Scientist: The target is a bacterial Cupin 2 conserved barrel domain-containing protein: MKIYRAKEAILQPREGYQLGILAEVQLSQDVSSVGFFRPQIPPRGKVGGHYHEEVVEFMFFPKKARIRCGSEIFDVAEGDIAVFHPGELHEVMAGDEGISPLVVKLPNNPKDKKAP

The starting design is an 85-residue minibinder: NQELMELFIIEMLKFFGSIRKKIPKEYLDEYDRLMVREMPKYLQRLAKSGDPEEARELMREMKKEFVKQVSENFGVDIELDEDDQ

Folding the sequences together gives this model.
């Protein structure tokens, strides 16, 4: 049994926010790993635009926020799930209260984060 | 099988989100911690699965197990639909 405690998350500074790393899980020796993250985006902060070459990114929104995908902006509501496939340039923009979405990455590849 | 894993992740997040709407606001942080704690366990079990039928059964088991924990921790009645029983 293992407990993944939020207060034990590894906080890594990023430009304009902090990344909470909650779990990095090897599923099996022959299967892709998966990563679990909770970026802590301050009020009116953002996760700057990026894309992945291999990673599929799932994002669960516990609050309202806005996302950009390519050149379009979308409002997301509490409970919404966004899925960003490889090649999709995306950005997350917090409202006045900030937001800490749950992020799942398949596979877990920290080096697979590309700037435009 | 990445497609099976993607579908499972989406369905888990939808399910956890639907239950989240029934959780009193003062317990949402604790609920979110439970969700984060349980999701990796189910993905590890799925990784041992070899086919979609085992994945569907695992999803049914996951929903039943998670509802029990929610009921125990938060005192909320949650009904699973017929497909999940």
């Amino acid at each position: 049994m293992k407990i993944y405690r939020a207060k034990e998350a590894i906080l890594q500074p990023r430009e304009g926010y902090q990344l909470g790393i909650l779990a990095e899980v090897q599923l099996s020796q022959d299967v892709s790993s998966v990563g679990f993250f909770r970026p802590q985006i301050p009020p009116r902060g953002k996760v700057g635009g990026h894309y992945h070459e291999e990673v599929v990114e799932f994002m669960f929104f516990p609050k309202k926020a806005r996302i950009r995908c390519g050149s379009e902006i979308f409002d997301v509501a509490e409970g919404d799930i966004a899925v960003f496939h490889p090649g999709e340039l995306h950005e997350v923009m917090a409202g006045d209260e900030g937001i800490s979405p749950l992020v799942v990455k398949l596979p877990n590849n920290p080096k697979d984060k590309k700037a435009p | 099988n990445q497609e099976l894993m993607e579908l499972f992740i989406i369905e888990m997040l939808k399910f956890f989100g639907s239950i989240r709407k029934k959780i009193p606001k003062e317990y949402l942080d604790e609920y979110d911690r439970l969700m984060v704690r349980e999701m990796p366990k189910y993905l590890q079990r799925l990784a041992k699965s070899g086919d979609p039928e085992e994945a569907r059964e695992l999803m049914r088991e996951m929903k039943k197990e998670f509802v029990k924990q929610v009921s125990e921790n938060f005192g909320v009645d949650i009904e699973l639909d017929e497909d999940d029983q």

Where do they meet?

Colleague: On a largely hydrophobic face of the target's strands. Binder helix 1 lies against target F58, F60, I81 and V104, while helix 2 covers target L22, V25, F36 and L102. Every structure and binding outcome here is a computed prediction, with no assay behind it.

Scientist: Each step mutates the baseline, the best design so far. How would binding shift with K41->R?

Colleague: It would probably not shift, so the baseline stays. K41, on helix 2, only grazes target K2, and arginine keeps the positive charge without finding a lasting partner.

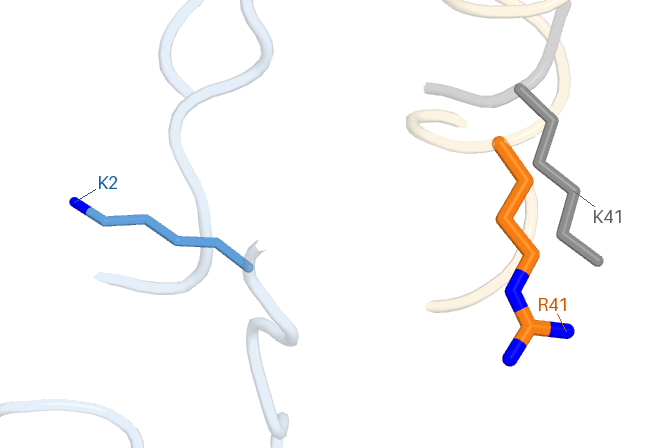
K41->R near target K2, with the old side chain gray, the new one orange and target residues blue. In every panel, a dashed line is a polar contact in that particular model; the discussion ignores those that don't recur across predictions.

Scientist: Can the D32->N variant out-bind the baseline?

Colleague: No, it is predicted to fall far short. D32 on helix 2 lightly touches target R38, and with asparagine the binder cannot be placed reliably. The mutation keeps the size but removes the negative charge, which suggests that attraction to R38 matters.

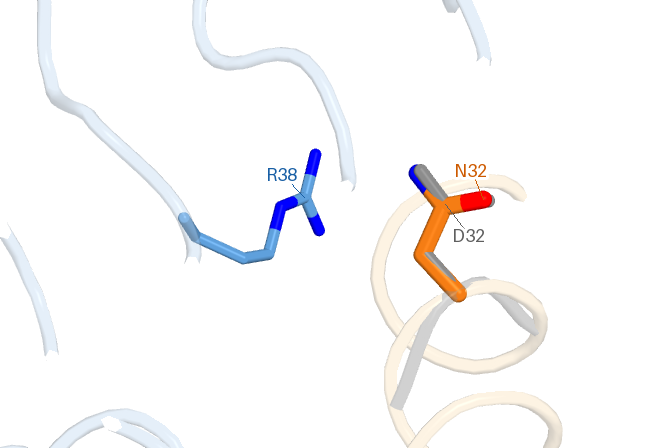
D32->N laid onto the earlier design's pose, beside target R38.

Scientist: Is the M39->W variant worse at binding than the baseline?

Colleague: No, it's predicted to be better, and it becomes the baseline. Both side chains rest against target F36 from helix 2, but the pose shifts. Binder F16 gains target F60 and L102, and binder M35 gains F36, while binder R20 loses its salt bridge to target E78. The benefit may come from that broader hydrophobic packing.

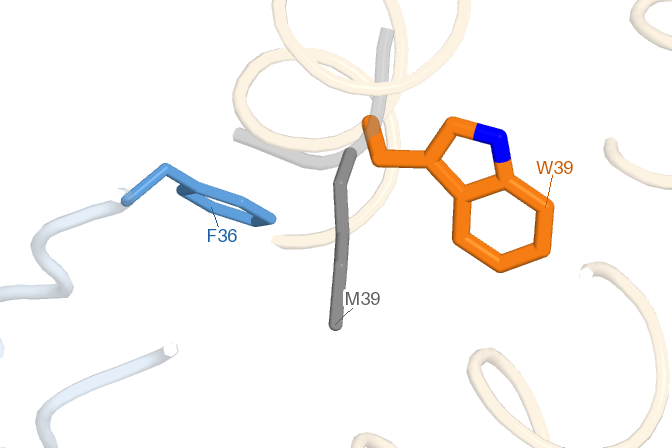
M39->W beside target F36, with the old binder laid onto the new pose.

Scientist: How would K63->F change the interaction?

Colleague: It likely wouldn't, and K63 stays. Neither side chain holds a target contact from this spot on helix 3, though the pose moves and binder M5 picks up target V31.

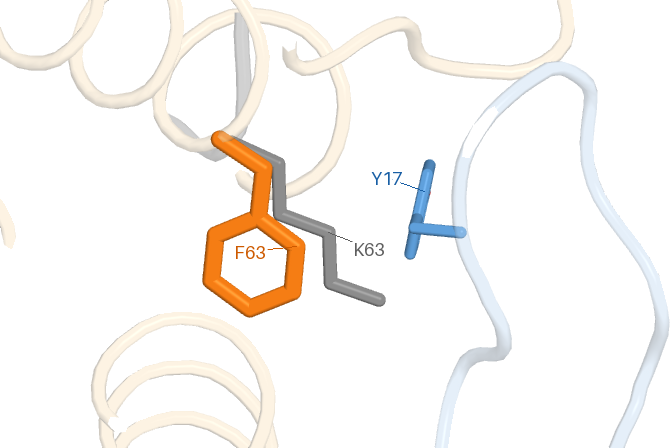
K63->F, shown with target Y17.

Scientist: Is the interaction likely to be reinforced by R56->Y?

Colleague: No, likely left as is, so R56 stays. On helix 3, it brushes target E24, whereas tyrosine has no stable partner. In the shifted pose, binder M5, R33 and V36 gain target L27, A6 and L22 respectively, while binder I10 loses target Y4 and binder W39 loses target F36. These changes may cancel.

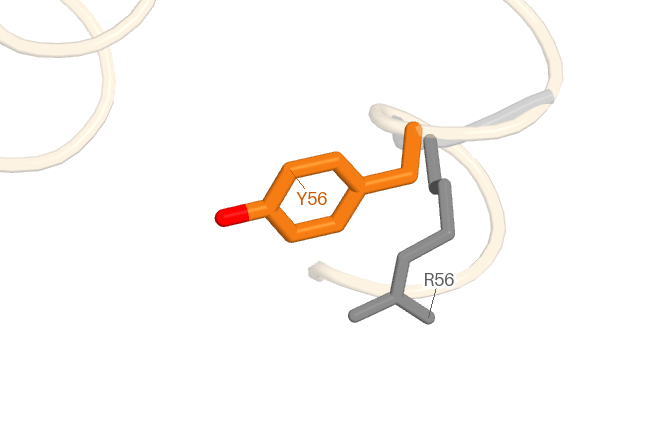
R56->Y, with the old binder laid onto the new pose and no target residue near enough to draw.

Scientist: How would binding shift if the binder took on F16->M?

Colleague: It would likely weaken, so F16 stays. Its ring, on helix 1, lies against target F60 and L102, and methionine holds neither. The pose shifts, and binder M35 loses target F36. The salt bridge from binder R20 to target E78 returns, apparently without making up the difference.

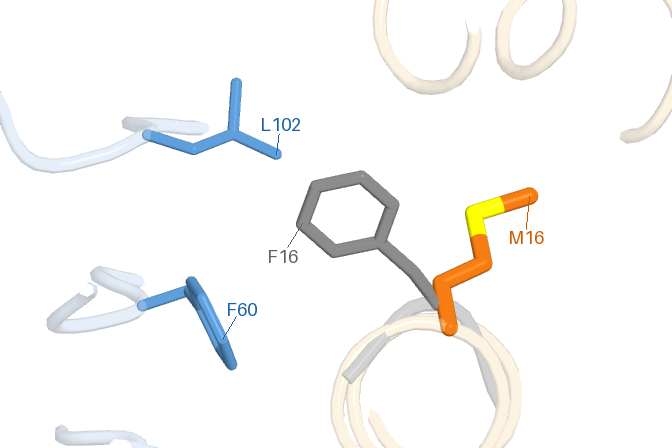
F16->M, with target F60 and L102.

Scientist: Can the F16->Q variant out-bind the baseline?

Colleague: No, it ties in the predictions and isn't adopted. Glutamine keeps target F60 but not L102, and binder M35 again loses target F36 as the pose moves. Since a polar residue fares better than methionine, reaching F60 may matter more than hydrophobicity alone.

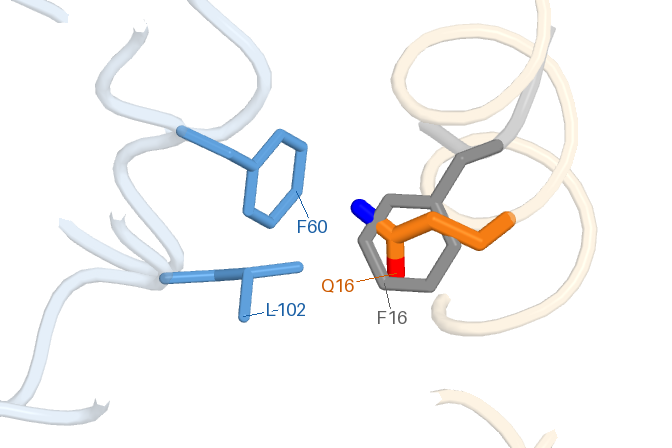
F16->Q, with target F60 and L102.

Scientist: Is the N1->W variant worse at binding?

Colleague: No, they're predicted to be comparable, and the baseline holds. At the binder's tip, N1 skims target S28, while tryptophan settles against V31. The pose shifts: binder V36 gains target L22, and binder P40 and Q44 gain target V25, but binder I9 and W39 lose target L106 and F36 respectively. The packing seems merely redistributed.

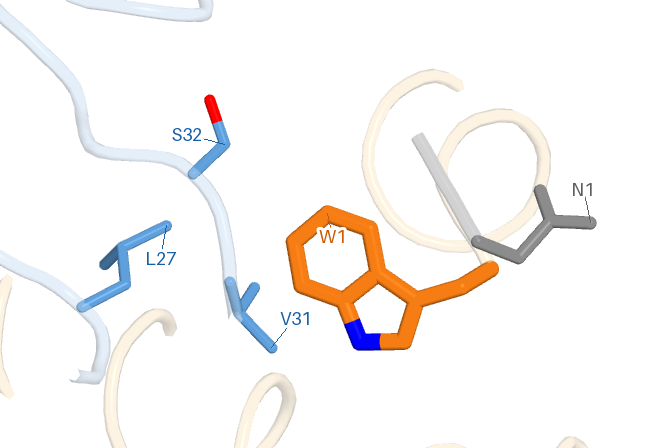
N1->W near target L27, V31 and S32, with the old binder laid onto the new pose.

Scientist: How would L13->I change the interaction?

Colleague: It is predicted to weaken it greatly, so L13 stays. From helix 1, leucine sits against target I81. Isoleucine touches F58, F60 and V104 as well, but the pose shifts and binder P40 loses target F36. Branching next to the backbone may suit this helix or its fit poorly, despite the added contacts.

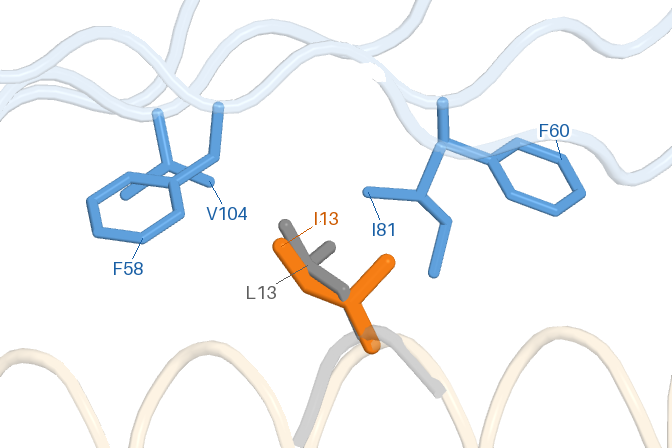
L13->I among target F58, F60, I81 and V104, with the old binder laid onto the new pose.

Scientist: Is the interaction likely to be reinforced by R37->N?

Colleague: Yes, likely reinforced, and this step sets a new baseline that also carries W39. R37 on helix 2 has no lasting target contact, while asparagine just reaches target Y4 in a different pose. Removing a positive charge near target R5 might help, but so light a contact doesn't explain the gain.

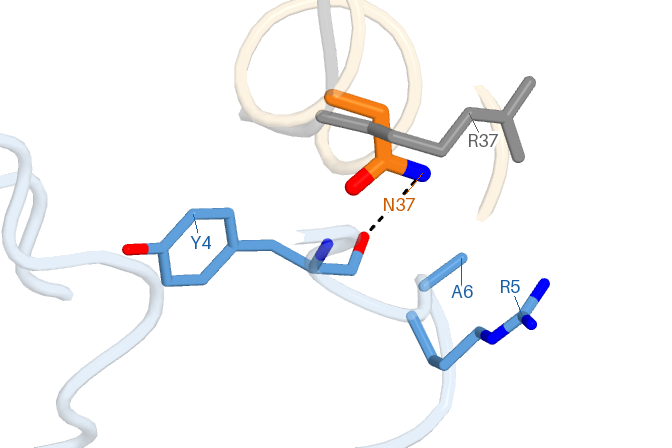
R37->N near target Y4, R5 and A6, with the old binder laid onto the new pose.

Scientist: How would binding shift with P40->I?

Colleague: It would likely weaken sharply, so P40 stays. This helix 2 proline nestles against target V25 and F36, and isoleucine trades F36 for Y4. Binder W39 regains F36, but binder M35 loses it, and binder E6 loses its hydrogen bond to target H85. The compact proline may let both helices seat properly.

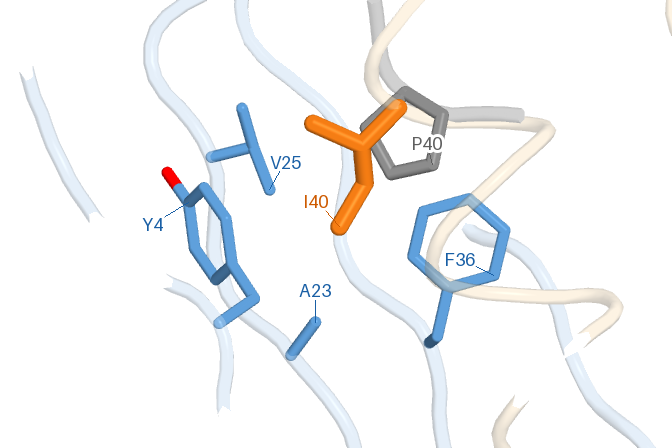
P40->I, with target Y4, A23, V25 and F36.

Scientist: Can the E82->D variant out-bind the baseline?

Colleague: No, a tie is predicted, and E82 stays. The mutation shortens an acidic side chain in a binder loop, and neither version engages the target steadily.

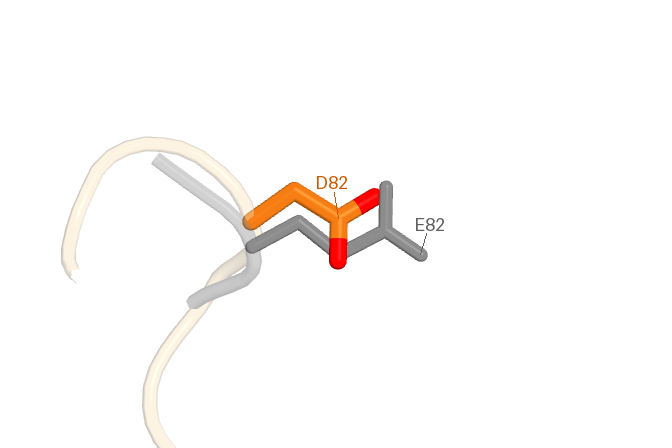
E82->D, with no target residue near enough to draw.

Scientist: Is the F16->N variant worse at binding than the baseline?

Colleague: Yes, it's predicted to be far worse, and it is dropped. Asparagine loses target L102 and only grazes F60, while binder M35 loses target F36. Being shorter than glutamine, it may not reach F60 well enough, although those two mutations start from different baselines.

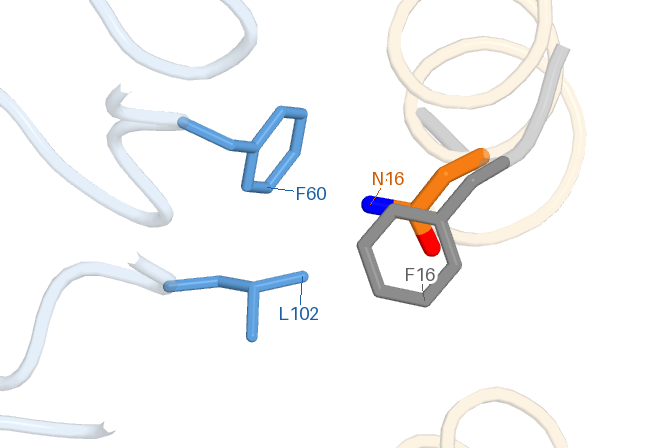
F16->N, with target F60 and L102.

Scientist: How would L13->Y change the interaction?

Colleague: It is expected to weaken it severely, so L13 remains. Leucine now fits against target I81 and V104, whereas the tyrosine variant has no trustworthy placement. A large ring with a hydroxyl probably crowds this hydrophobic patch. Together with isoleucine, that suggests a strict preference for shape.

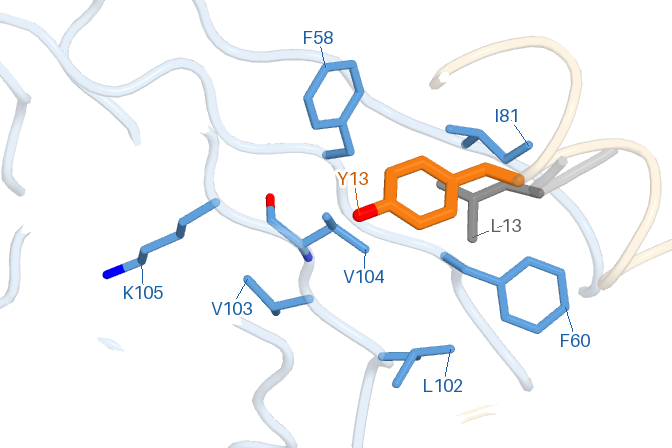
L13->Y laid onto the earlier design's pose, among target residues including F58, F60, I81 and V104.

Scientist: Is the interaction likely to be reinforced by V36->R?

Colleague: No, likely badly undermined, and V36 stays. On helix 2 it lies against target L22 and F36, and with arginine the binder's position becomes uncertain. A long, charged side chain is probably costly to bury between those nonpolar residues.

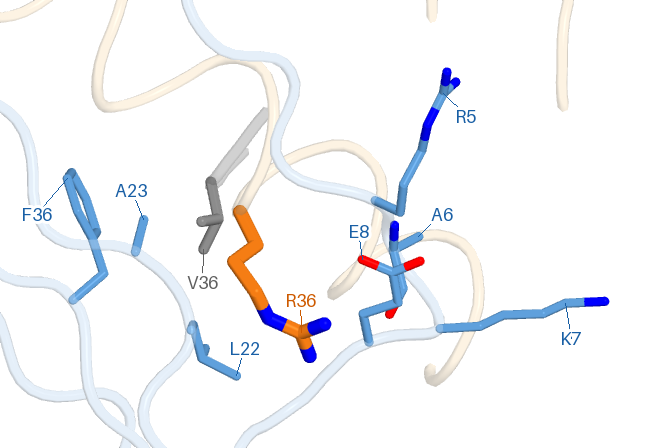
V36->R laid onto the earlier design's pose, near target residues including R5, K7, L22 and F36.

Scientist: How would binding shift with M59->L?

Colleague: It would probably not shift, so the baseline stands. One hydrophobic residue replaces another on helix 3, and neither keeps contact with the target.

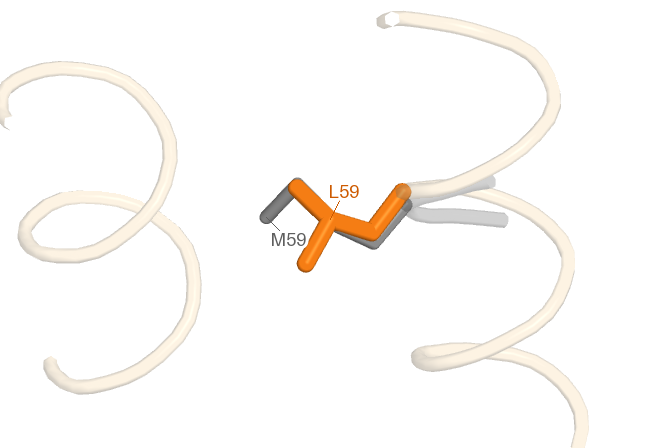
M59->L, with no target residue close enough to show.

Scientist: Can the M5->I variant out-bind the baseline?

Colleague: No, it is predicted to tie, and M5 stays. Both side chains meet target L106 from helix 1. Binder Q2 gains L106 too, while binder E6 loses its hydrogen bond to target H85 and binder L43 loses target V34. That hydrogen bond alone therefore seems not to be decisive.

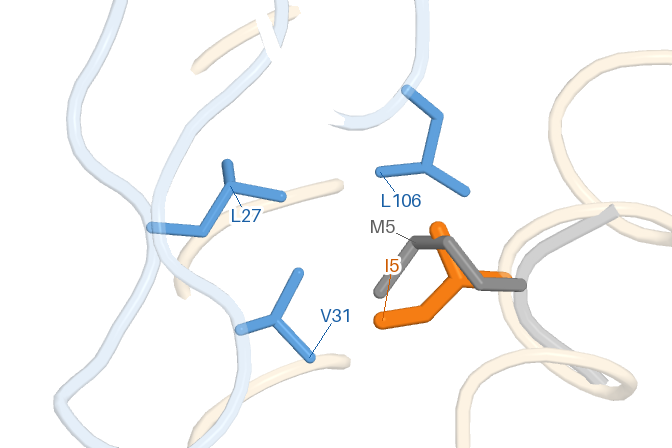
M5->I, with target L27, V31 and L106.

Scientist: Which design comes out best overall?

Colleague: The one carrying M39->W and R37->N, which has a confidently modelled interface and is predicted to bind far better than the start: NQELMELFIIEMLKFFGSIRKKIPKEYLDEYDRLMVNEWPKYLQRLAKSGDPEEARELMREMKKEFVKQVSENFGVDIELDEDDQ

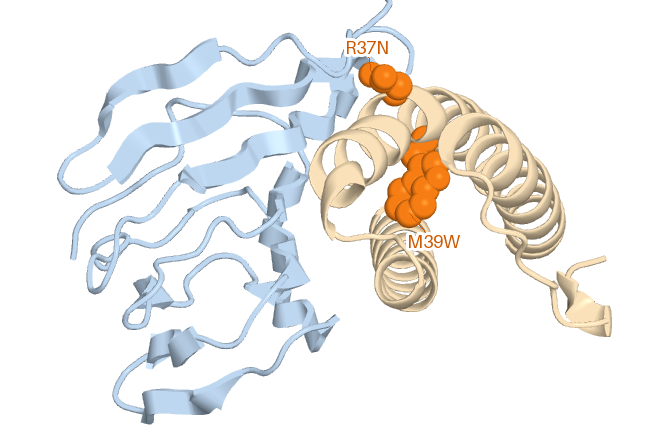
The final complex, with the target pale blue, the binder pale orange and the changed side chains, N37 and W39, as orange spheres.

Scientist: What does this target want from a binder?

Colleague: The predictions favor two helices laying well-fitted hydrophobic side chains across its strands. On helix 1, that means leucine at 13 against target I81 and V104, and a residue at 16 that reaches target F60, as phenylalanine or glutamine does. Position 5 accepts methionine or isoleucine. Binder I9 and I10 cover target F58, though no step tests them.

On helix 2, they favor compact, nonpolar V36 and P40 around target F36, and a negative charge at 32, where aspartate forms a salt bridge with target R38 in the final model. Binder W39 and N37 are favored too, perhaps for how they seat the helices, since neither is a main contact in that model.

They argue against neutralizing binder D32, and against isoleucine or tyrosine at 13, methionine or asparagine at 16, arginine at 36 and isoleucine at 40. The mutations on helix 3 and at the chain ends make little predicted difference, so the fit of helices 1 and 2 deserves the most care.